# Fitting a minibinder to a hydrophobic sheet

An exposed β-sheet poses a double chemical problem. Its hydrophobic side chains need a partner of matching shape, while its edge and polar rim must trade hydrogen bonds with water for something comparable. Here such a site belongs to a pyridoxamine 5'-phosphate oxidase N-terminal domain-containing protein from Sporomusaceae, and the partner is a 91-residue minibinder.

Target sequence: MTNETQCTKSLITINSEIKDVILASPFIALASVSETGQPHLIVVGKVKEIRDDSHLVFGVYKMDVTRQNLSQTGDLQVVAVSGKVGYRFTGKAVVQDSELVFSIHQVDTLL

Starting binder: SEIERIARKLIKMVEEGEEEIEIDLASFGLSEEISEESVAKARRKAREIREVAERVEKSDSKLYQALLILYAVLAMYLRLVARALSASSSQ

Folding the sequences together gives this model.
Amino acid sequence: MTNETQCTKSLITINSEIKDVILASPFIALASVSETGQPHLIVVGKVKEIRDDSHLVFGVYKMDVTRQNLSQTGDLQVVAVSGKVGYRFTGKAVVQDSELVFSIHQVDTLL
Amino acid sequence: SEIERIARKLIKMVEEGEEEIEIDLASFGLSEEISEESVAKARRKAREIREVAERVEKSDSKLYQALLILYAVLAMYLRLVARALSASSSQ
Repeated sequence: MTNETQCTKSLITINSEIKDVILASPFIALASVSETGQPHLIVVGKVKEIRDDSHLVFGVYKMDVTRQNLSQTGDLQVVAVSGKVGYRFTGKAVVQDSELVFSIHQVDTLL
Repeated sequence: SEIERIARKLIKMVEEGEEEIEIDLASFGLSEEISEESVAKARRKAREIREVAERVEKSDSKLYQALLILYAVLAMYLRLVARALSASSSQ
């Protein structure tokens, strides 16, 4: 009966296998979308932190278009690949205090 | 090949410490236009990237990983474009 539990209904907690792929991935791809549906695609070198097994945190460096898109839609897709194993994450992201914090709502296998 | 050249450039930029690398669809010969035609072209390019990745898998693991990320970029693009096309047809 607490409001906190209702707010995390769509949030996914990832297991150690998925975490290992994220941390080992040499390239992480991020895709944001504008309010008109225009995609913007970037690659970053690593995730800064996996927070609470449910959030991916990235350092914000430049990311002008990505930040604008997130302010409009909040939508983000993230992909990590290590070896022949890849995962695509779908969810919402916000930029706070020089961090991009991505909340995982869905995980799909990529390869 | 041109796909290999693009992937090697990505590797170099990451090794040189680039914190963010924007992926320009034009470098793959793709238009930024969102249409059924752009979906078909992107799907074909993604297949080409996977084919190149298979050829180098055993000989160059770093290039293989870069090619897989480029494939993933196009896969994400395809999902977003499909969503955008669906939204424009009805609200």

All structures and binding outcomes here are computed predictions, not measurements.

The binder lays its third helix across the sheet and pairs a short strand with the backbone of target Leu41 and Val43. Each step mutates the working design, meaning the best binder so far, and only improvements are carried forward.

## Step 1: A72K and L80S

On the binder's third helix, Ala72 touches target Val79, and Leu80 rests against target Val33 and Pro39. The pair is computed to be strongly unfavorable. No reliable bound arrangement emerges, so new contacts cannot be read. A charge and a small hydroxyl side chain probably suit these greasy spots poorly, though either could be responsible.

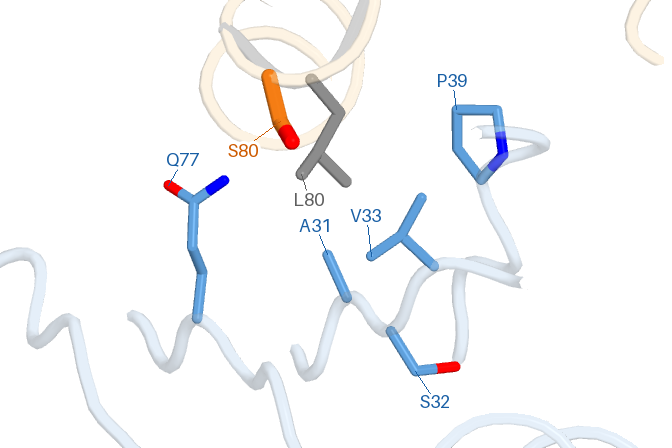
L80S, overlaid on the earlier design's pose, with the old side chain gray, the new one orange and target residues, including Val33 and Pro39, blue. Here and below, any dashes link polar atoms that lie close in one sampled model; only those that persist from model to model count as bonds in the text.

## Step 2: E22Y and L80V

Binder Glu22, on the strand, lies against target His40, while Leu80 spans target Val33 and Pro39. The calculation heavily disfavors these mutations. The tyrosine hydrogen-bonds to His40, but the valine no longer reaches Val33, and binder Glu20 loses target Ile42 and Met63. Those losses may outweigh the new bond.

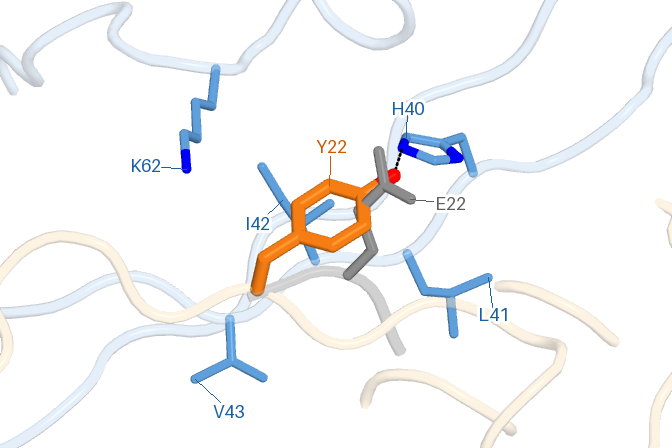
E22Y beside target His40, Ile42 and Val43.

## Step 3: E19R and E32R

Two binder loop residues reverse charge: Glu19, which touches target Tyr61, and Glu32, whose backbone hydrogen-bonds to target Gln38. The change is predicted to be harmless, without benefit. Arg19 keeps the Tyr61 contact and Arg32 only grazes Gln38, suggesting that neither negative charge is essential.

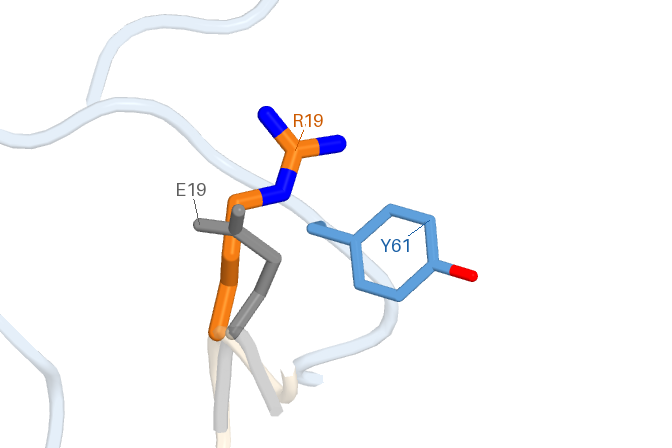
E19R next to target Tyr61.

## Step 4: R50Q and L80F

Binder Arg50, on the second helix, just brushes target Leu111; Leu80 sits on target Val33 and Pro39. This combination is expected to reduce affinity. The glutamine has no stable partner, while the phenylalanine keeps leucine's contacts and adds target Ala31, Ser32 and Gln77. The broader contact does not explain the result, although the ring may fit awkwardly.

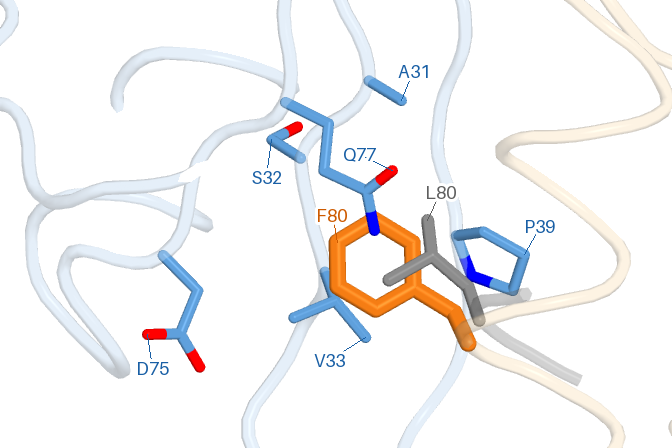
L80F among target Ala31, Ser32, Val33, Pro39 and Gln77.

## Step 5: E32P and S35T

In one binder loop, Glu32 bonds through its backbone to target Gln38, and Ser35 has no lasting target contact. The mutations are favored by the calculation, and both enter the working design. Pro32 keeps the bond, Thr35 stays unengaged, and binder Leu80 gains target Gln77. Proline restricts backbone motion and may steady the loop, but its effect cannot be separated from threonine's.

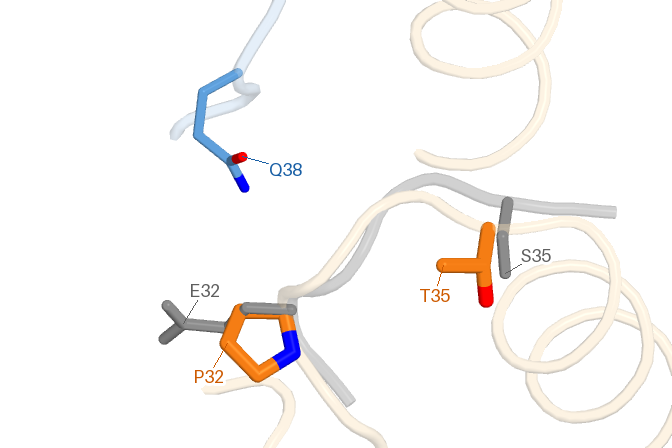
E32P and S35T near target Gln38.

## Step 6: E20I and M76H

Binder Glu20, on the strand, touches target Ile42 and hydrogen-bonds to the backbone of target Met63. Binder Met76, on the third helix, covers target Ala29, Ala31, Gln77 and Val79. Replacing both is predicted to be very harmful. The isoleucine touches more of the target but forfeits the hydrogen bond. The histidine bonds to Gln77 while abandoning Ala29 and Val79, plausibly a poor trade on a hydrophobic surface.

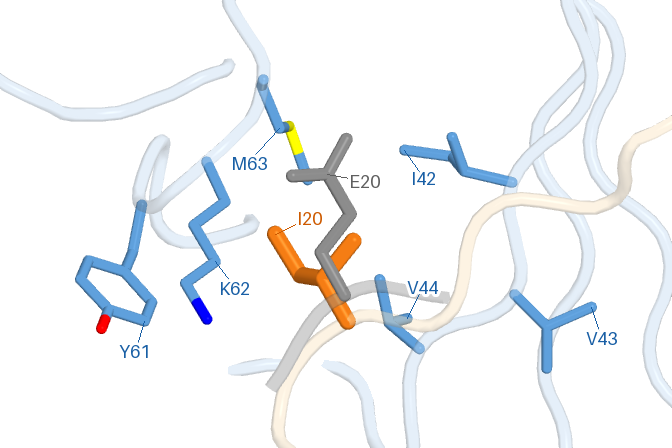
E20I with target Ile42, Val44, Tyr61, Lys62 and Met63.

## Step 7: E18Y and I34F

In the binder's loops, Glu18 lightly touches target Lys62, and Ile34 leans on target Gln38. The result is computed to be unfavorable. The tyrosine finds no steady contact, the phenylalanine shifts to target Pro39, and binder Pro32 loses its bond to Gln38. The larger ring at position 34 may displace the loop.

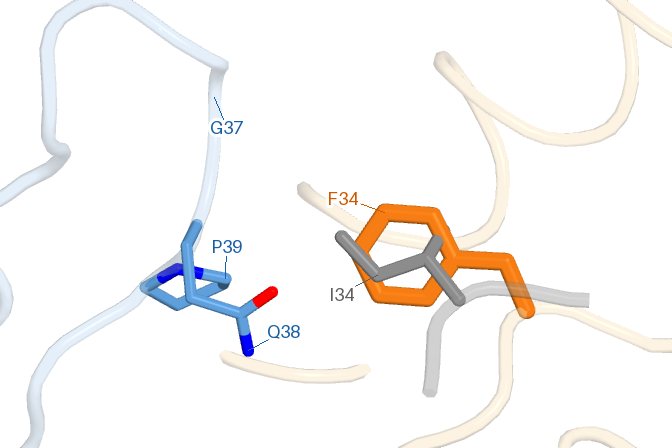
I34F beside target Gly37, Gln38 and Pro39.

## Step 8: E20A, I21V, K62L and R79E

On the binder's strand, Glu20 contacts target Ile42 and Met63, and Ile21 pairs with the backbone of target Val43. On its third helix, Lys62 skims target Phe27, and Arg79 sits against the like-charged target Arg88. Together the mutations are expected to enhance affinity, and all four join the working design.

Glu79 now forms a salt bridge with target Arg88, and Leu62 settles on target Pro26 and Phe27. Ala20 retains Ile42 as its target partner, Val21 preserves the backbone pairing, and binder Glu18 gains a hydrogen bond to target Tyr61. Turning repulsion into attraction and covering more hydrophobic surface are both plausible causes, though no mutation is tested alone.

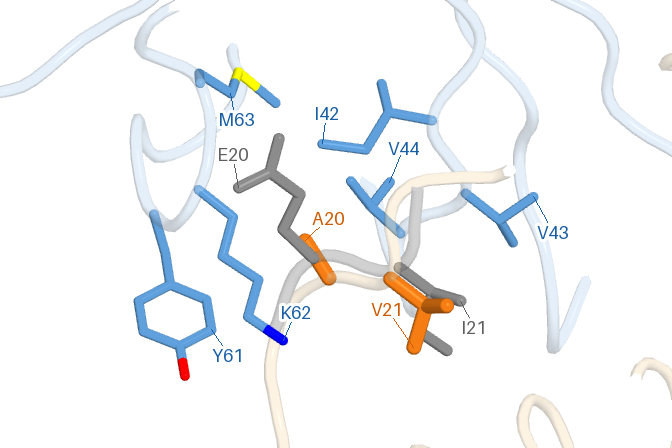
E20A and I21V alongside target Ile42, Val43 and Met63.

## Step 9: A72L and V73A

These neighbors on the binder's third helix touch target Val79 and Leu41, respectively. The calculation is indifferent to the exchange, so the working design stands. Leu72 additionally reaches target Leu110, while Ala73 nearly lets go of Leu41. Gain and loss may cancel.

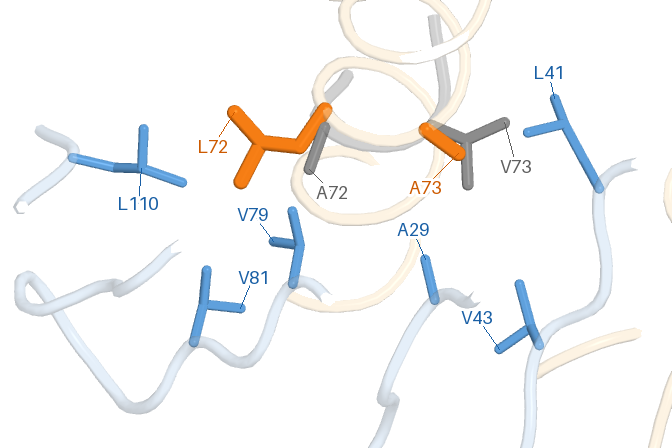
A72L and V73A facing target Leu41, Val79 and Leu110.

## Step 10: V14H and I34L

Binder Val14, on the first helix, meets target Phe27, and Ile34 meets target Gln38. Predicted affinity is about unchanged, and neither mutation is kept. Both contacts survive, with the histidine also reaching target Pro26, so these positions seem to allow some variety.

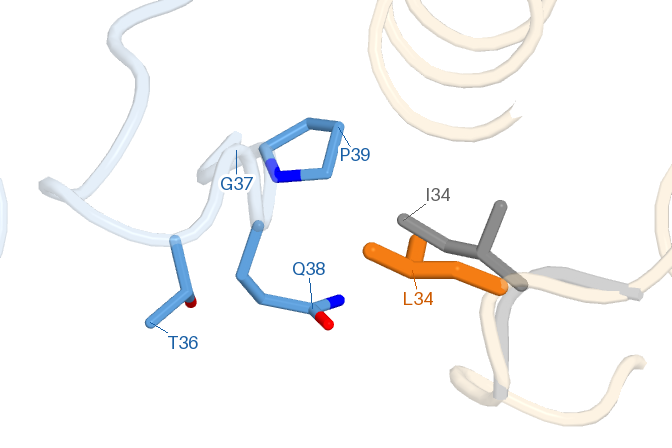
I34L near target Gln38 and Pro39.

## Step 11: K45V and M76E

Binder Lys45, on the second helix, has no regular target contact, whereas Met76 lies over target Ala29, Ala31, Gln77 and Val79. The pair is disfavored by the calculation. Val45 remains unengaged, and Glu76 gives up methionine's contacts for a salt bridge with target Arg88. An ion pair apparently cannot replace that packing.

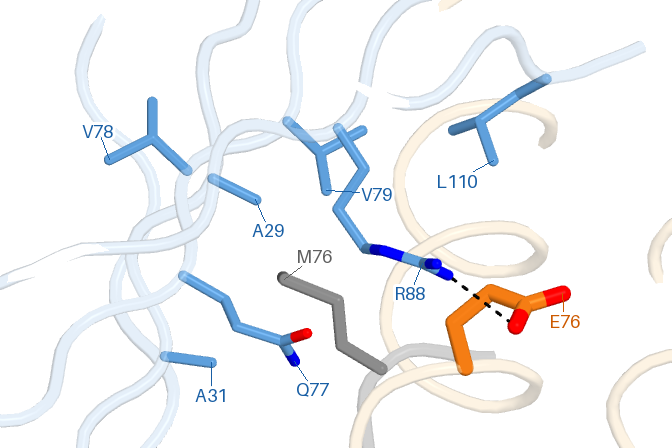
M76E with target Ala29, Ala31, Val79 and Arg88.

## Step 12: L62R and L68A

Along the binder's third helix, Leu62 covers target Pro26 and Phe27, and Leu68 touches target Val81. These mutations are expected to reduce affinity sharply. The arginine holds no steady contact, the alanine scarcely reaches Val81, and binder Gln65 loses its hydrogen bond to target Gly83. Removing both leucines probably loosens this end of the helix.

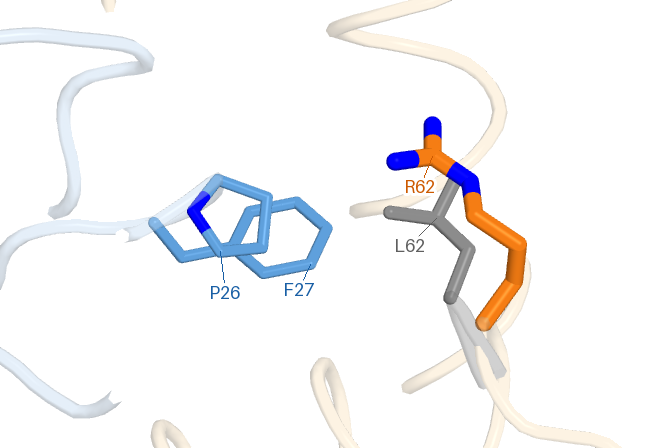
L62R beside target Pro26 and Phe27.

## Step 13: P32R and M76Y

Binder Pro32 makes the backbone bond to target Gln38, and Met76 occupies the patch around target Ala29 and Val79. The substitutions are predicted to be harmful. The arginine preserves the bond, but the tyrosine keeps only target Ala31 and Gln77, and binder Glu18 loses target Tyr61 and Lys62. Since arginine at position 32 is tolerated in step 3, the rigid tyrosine is the likelier cause.

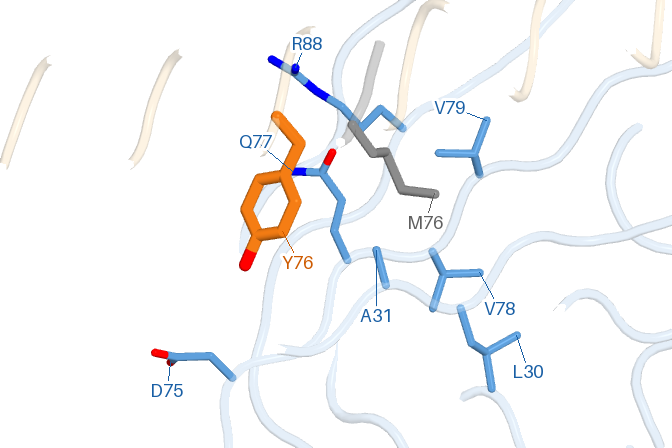
M76Y among target Ala31, Gln77 and Val79.

## Step 14: A66E, L68F, Y77L and L80V

All four sit on the binder's third helix. Ala66 touches target Phe27, Leu68 target Val81, Tyr77 target Pro39 and Leu41, and Leu80 target Val33 and Pro39. The set is computed to be highly unfavorable. The phenylalanine adds target Gly86 and Leu111, but Leu77 hardly reaches the target and Val80 leaves Pro39. Glu66 places a charge against target Phe27. Thinner packing and the cost of shielding that charge from water may both contribute.

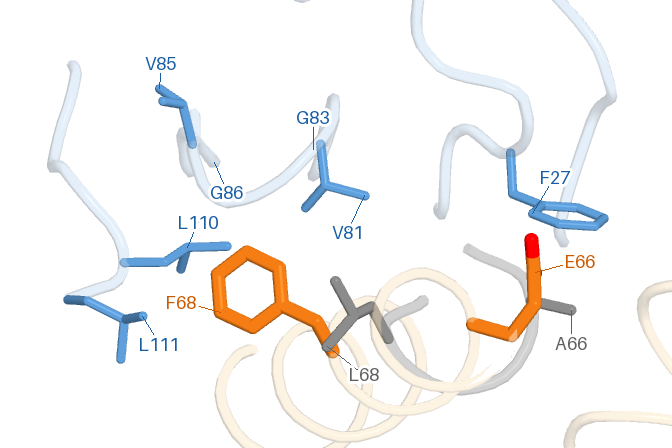
L68F and A66E near target Phe27, Val81, Gly86 and Leu111.

## Step 15: M13F, I34L, V52A and M76E

Binder Met13, on the first helix, contacts target Phe27, Val43 and Val44. Ile34 touches target Gln38, Val52 has no stable target partner, and Met76 covers the patch around target Ala29. The calculation strongly disfavors this combination. The phenylalanine merely grazes Val43, while Glu76 bridges to target Arg88 and keeps target Val79 but loses the rest of its patch. With I34L tolerated in step 10, losing the methionines is the most plausible explanation.

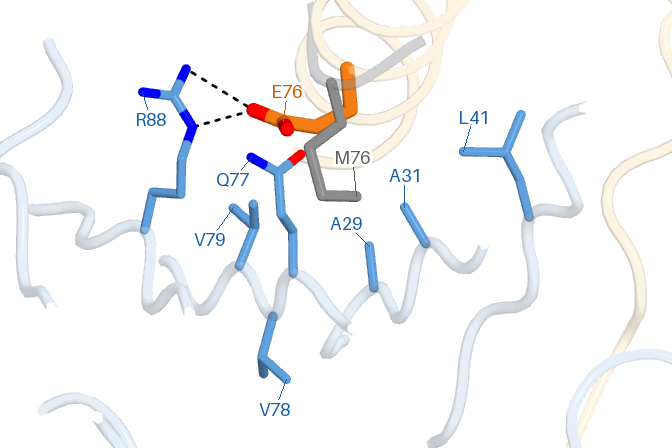
M76E facing target Ala29, Val79 and Arg88.

## Step 16: E22M, Q65I, Y77M and R83N

Binder Glu22 hydrogen-bonds to target His40, and Gln65 to the backbone of target Gly83. Binder Tyr77 rests on target Pro39 and Leu41, while Arg83 brushes target Gln77. The mutations are expected to reduce affinity greatly. Met22 and Ile65 stay in contact but lose those bonds, Met77 makes only glancing contact, and Asn83 has no steady partner. Greasier side chains seem a poor substitute for well-placed polar groups.

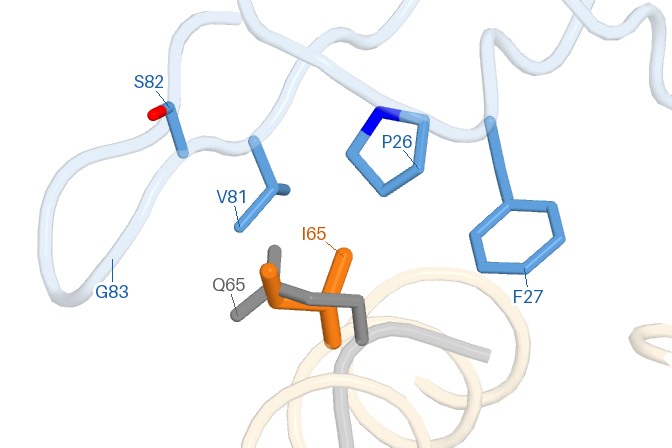
Q65I with target Pro26, Phe27, Val81 and Gly83.

## The resulting design: E20A, I21V, E32P, S35T, K62L and R79E

The best design is the one from step 8, which includes the mutations of step 5. The calculation favors it over the start, and its interface is predicted with confidence.

Final binder: SEIERIARKLIKMVEEGEEAVEIDLASFGLSPEITEESVAKARRKAREIREVAERVEKSDSLLYQALLILYAVLAMYLELVARALSASSSQ

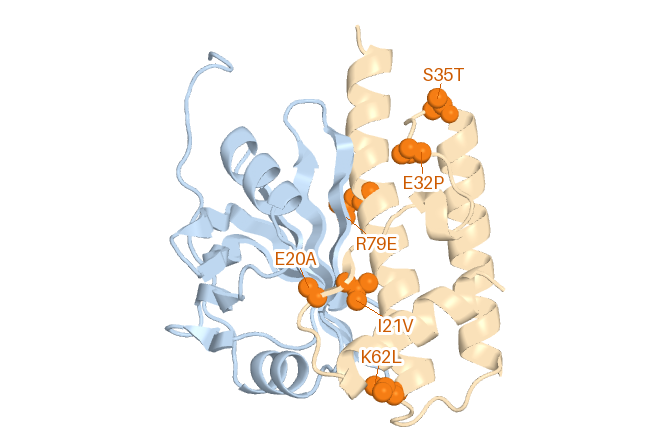
The final complex, with the target pale blue, the binder pale orange and side chains that differ from the start as orange spheres.

## What this target wants

The predictions favor a fitted hydrophobic face on the binder's third helix: leucines at 62 and 68 against target Phe27 and Val81, flexible Met76 over target Ala29 and Val79, and Tyr77 and Leu80 around target Pro39. Binder Met13 adds cover from the first helix.

Around that face, they favor matched polar partners. Binder positions 21 and 23 pair with the target's backbone, Glu22 bonds to target His40, Gln65 bonds to target Gly83, and an acid at 79 meets target Arg88. The preferred binder loop carries Pro32 and Thr35, with isoleucine or leucine at 34.

Disfavored designs put polar or aromatic residues at binder position 76, shrink or enlarge Leu80, strip out the leucines at 62 and 68, or introduce charge at 66 or 72. Because the mutations always come in groups, each preference is an inference. Across them, the predictions appear to reward shape and chemical fit more than added contact.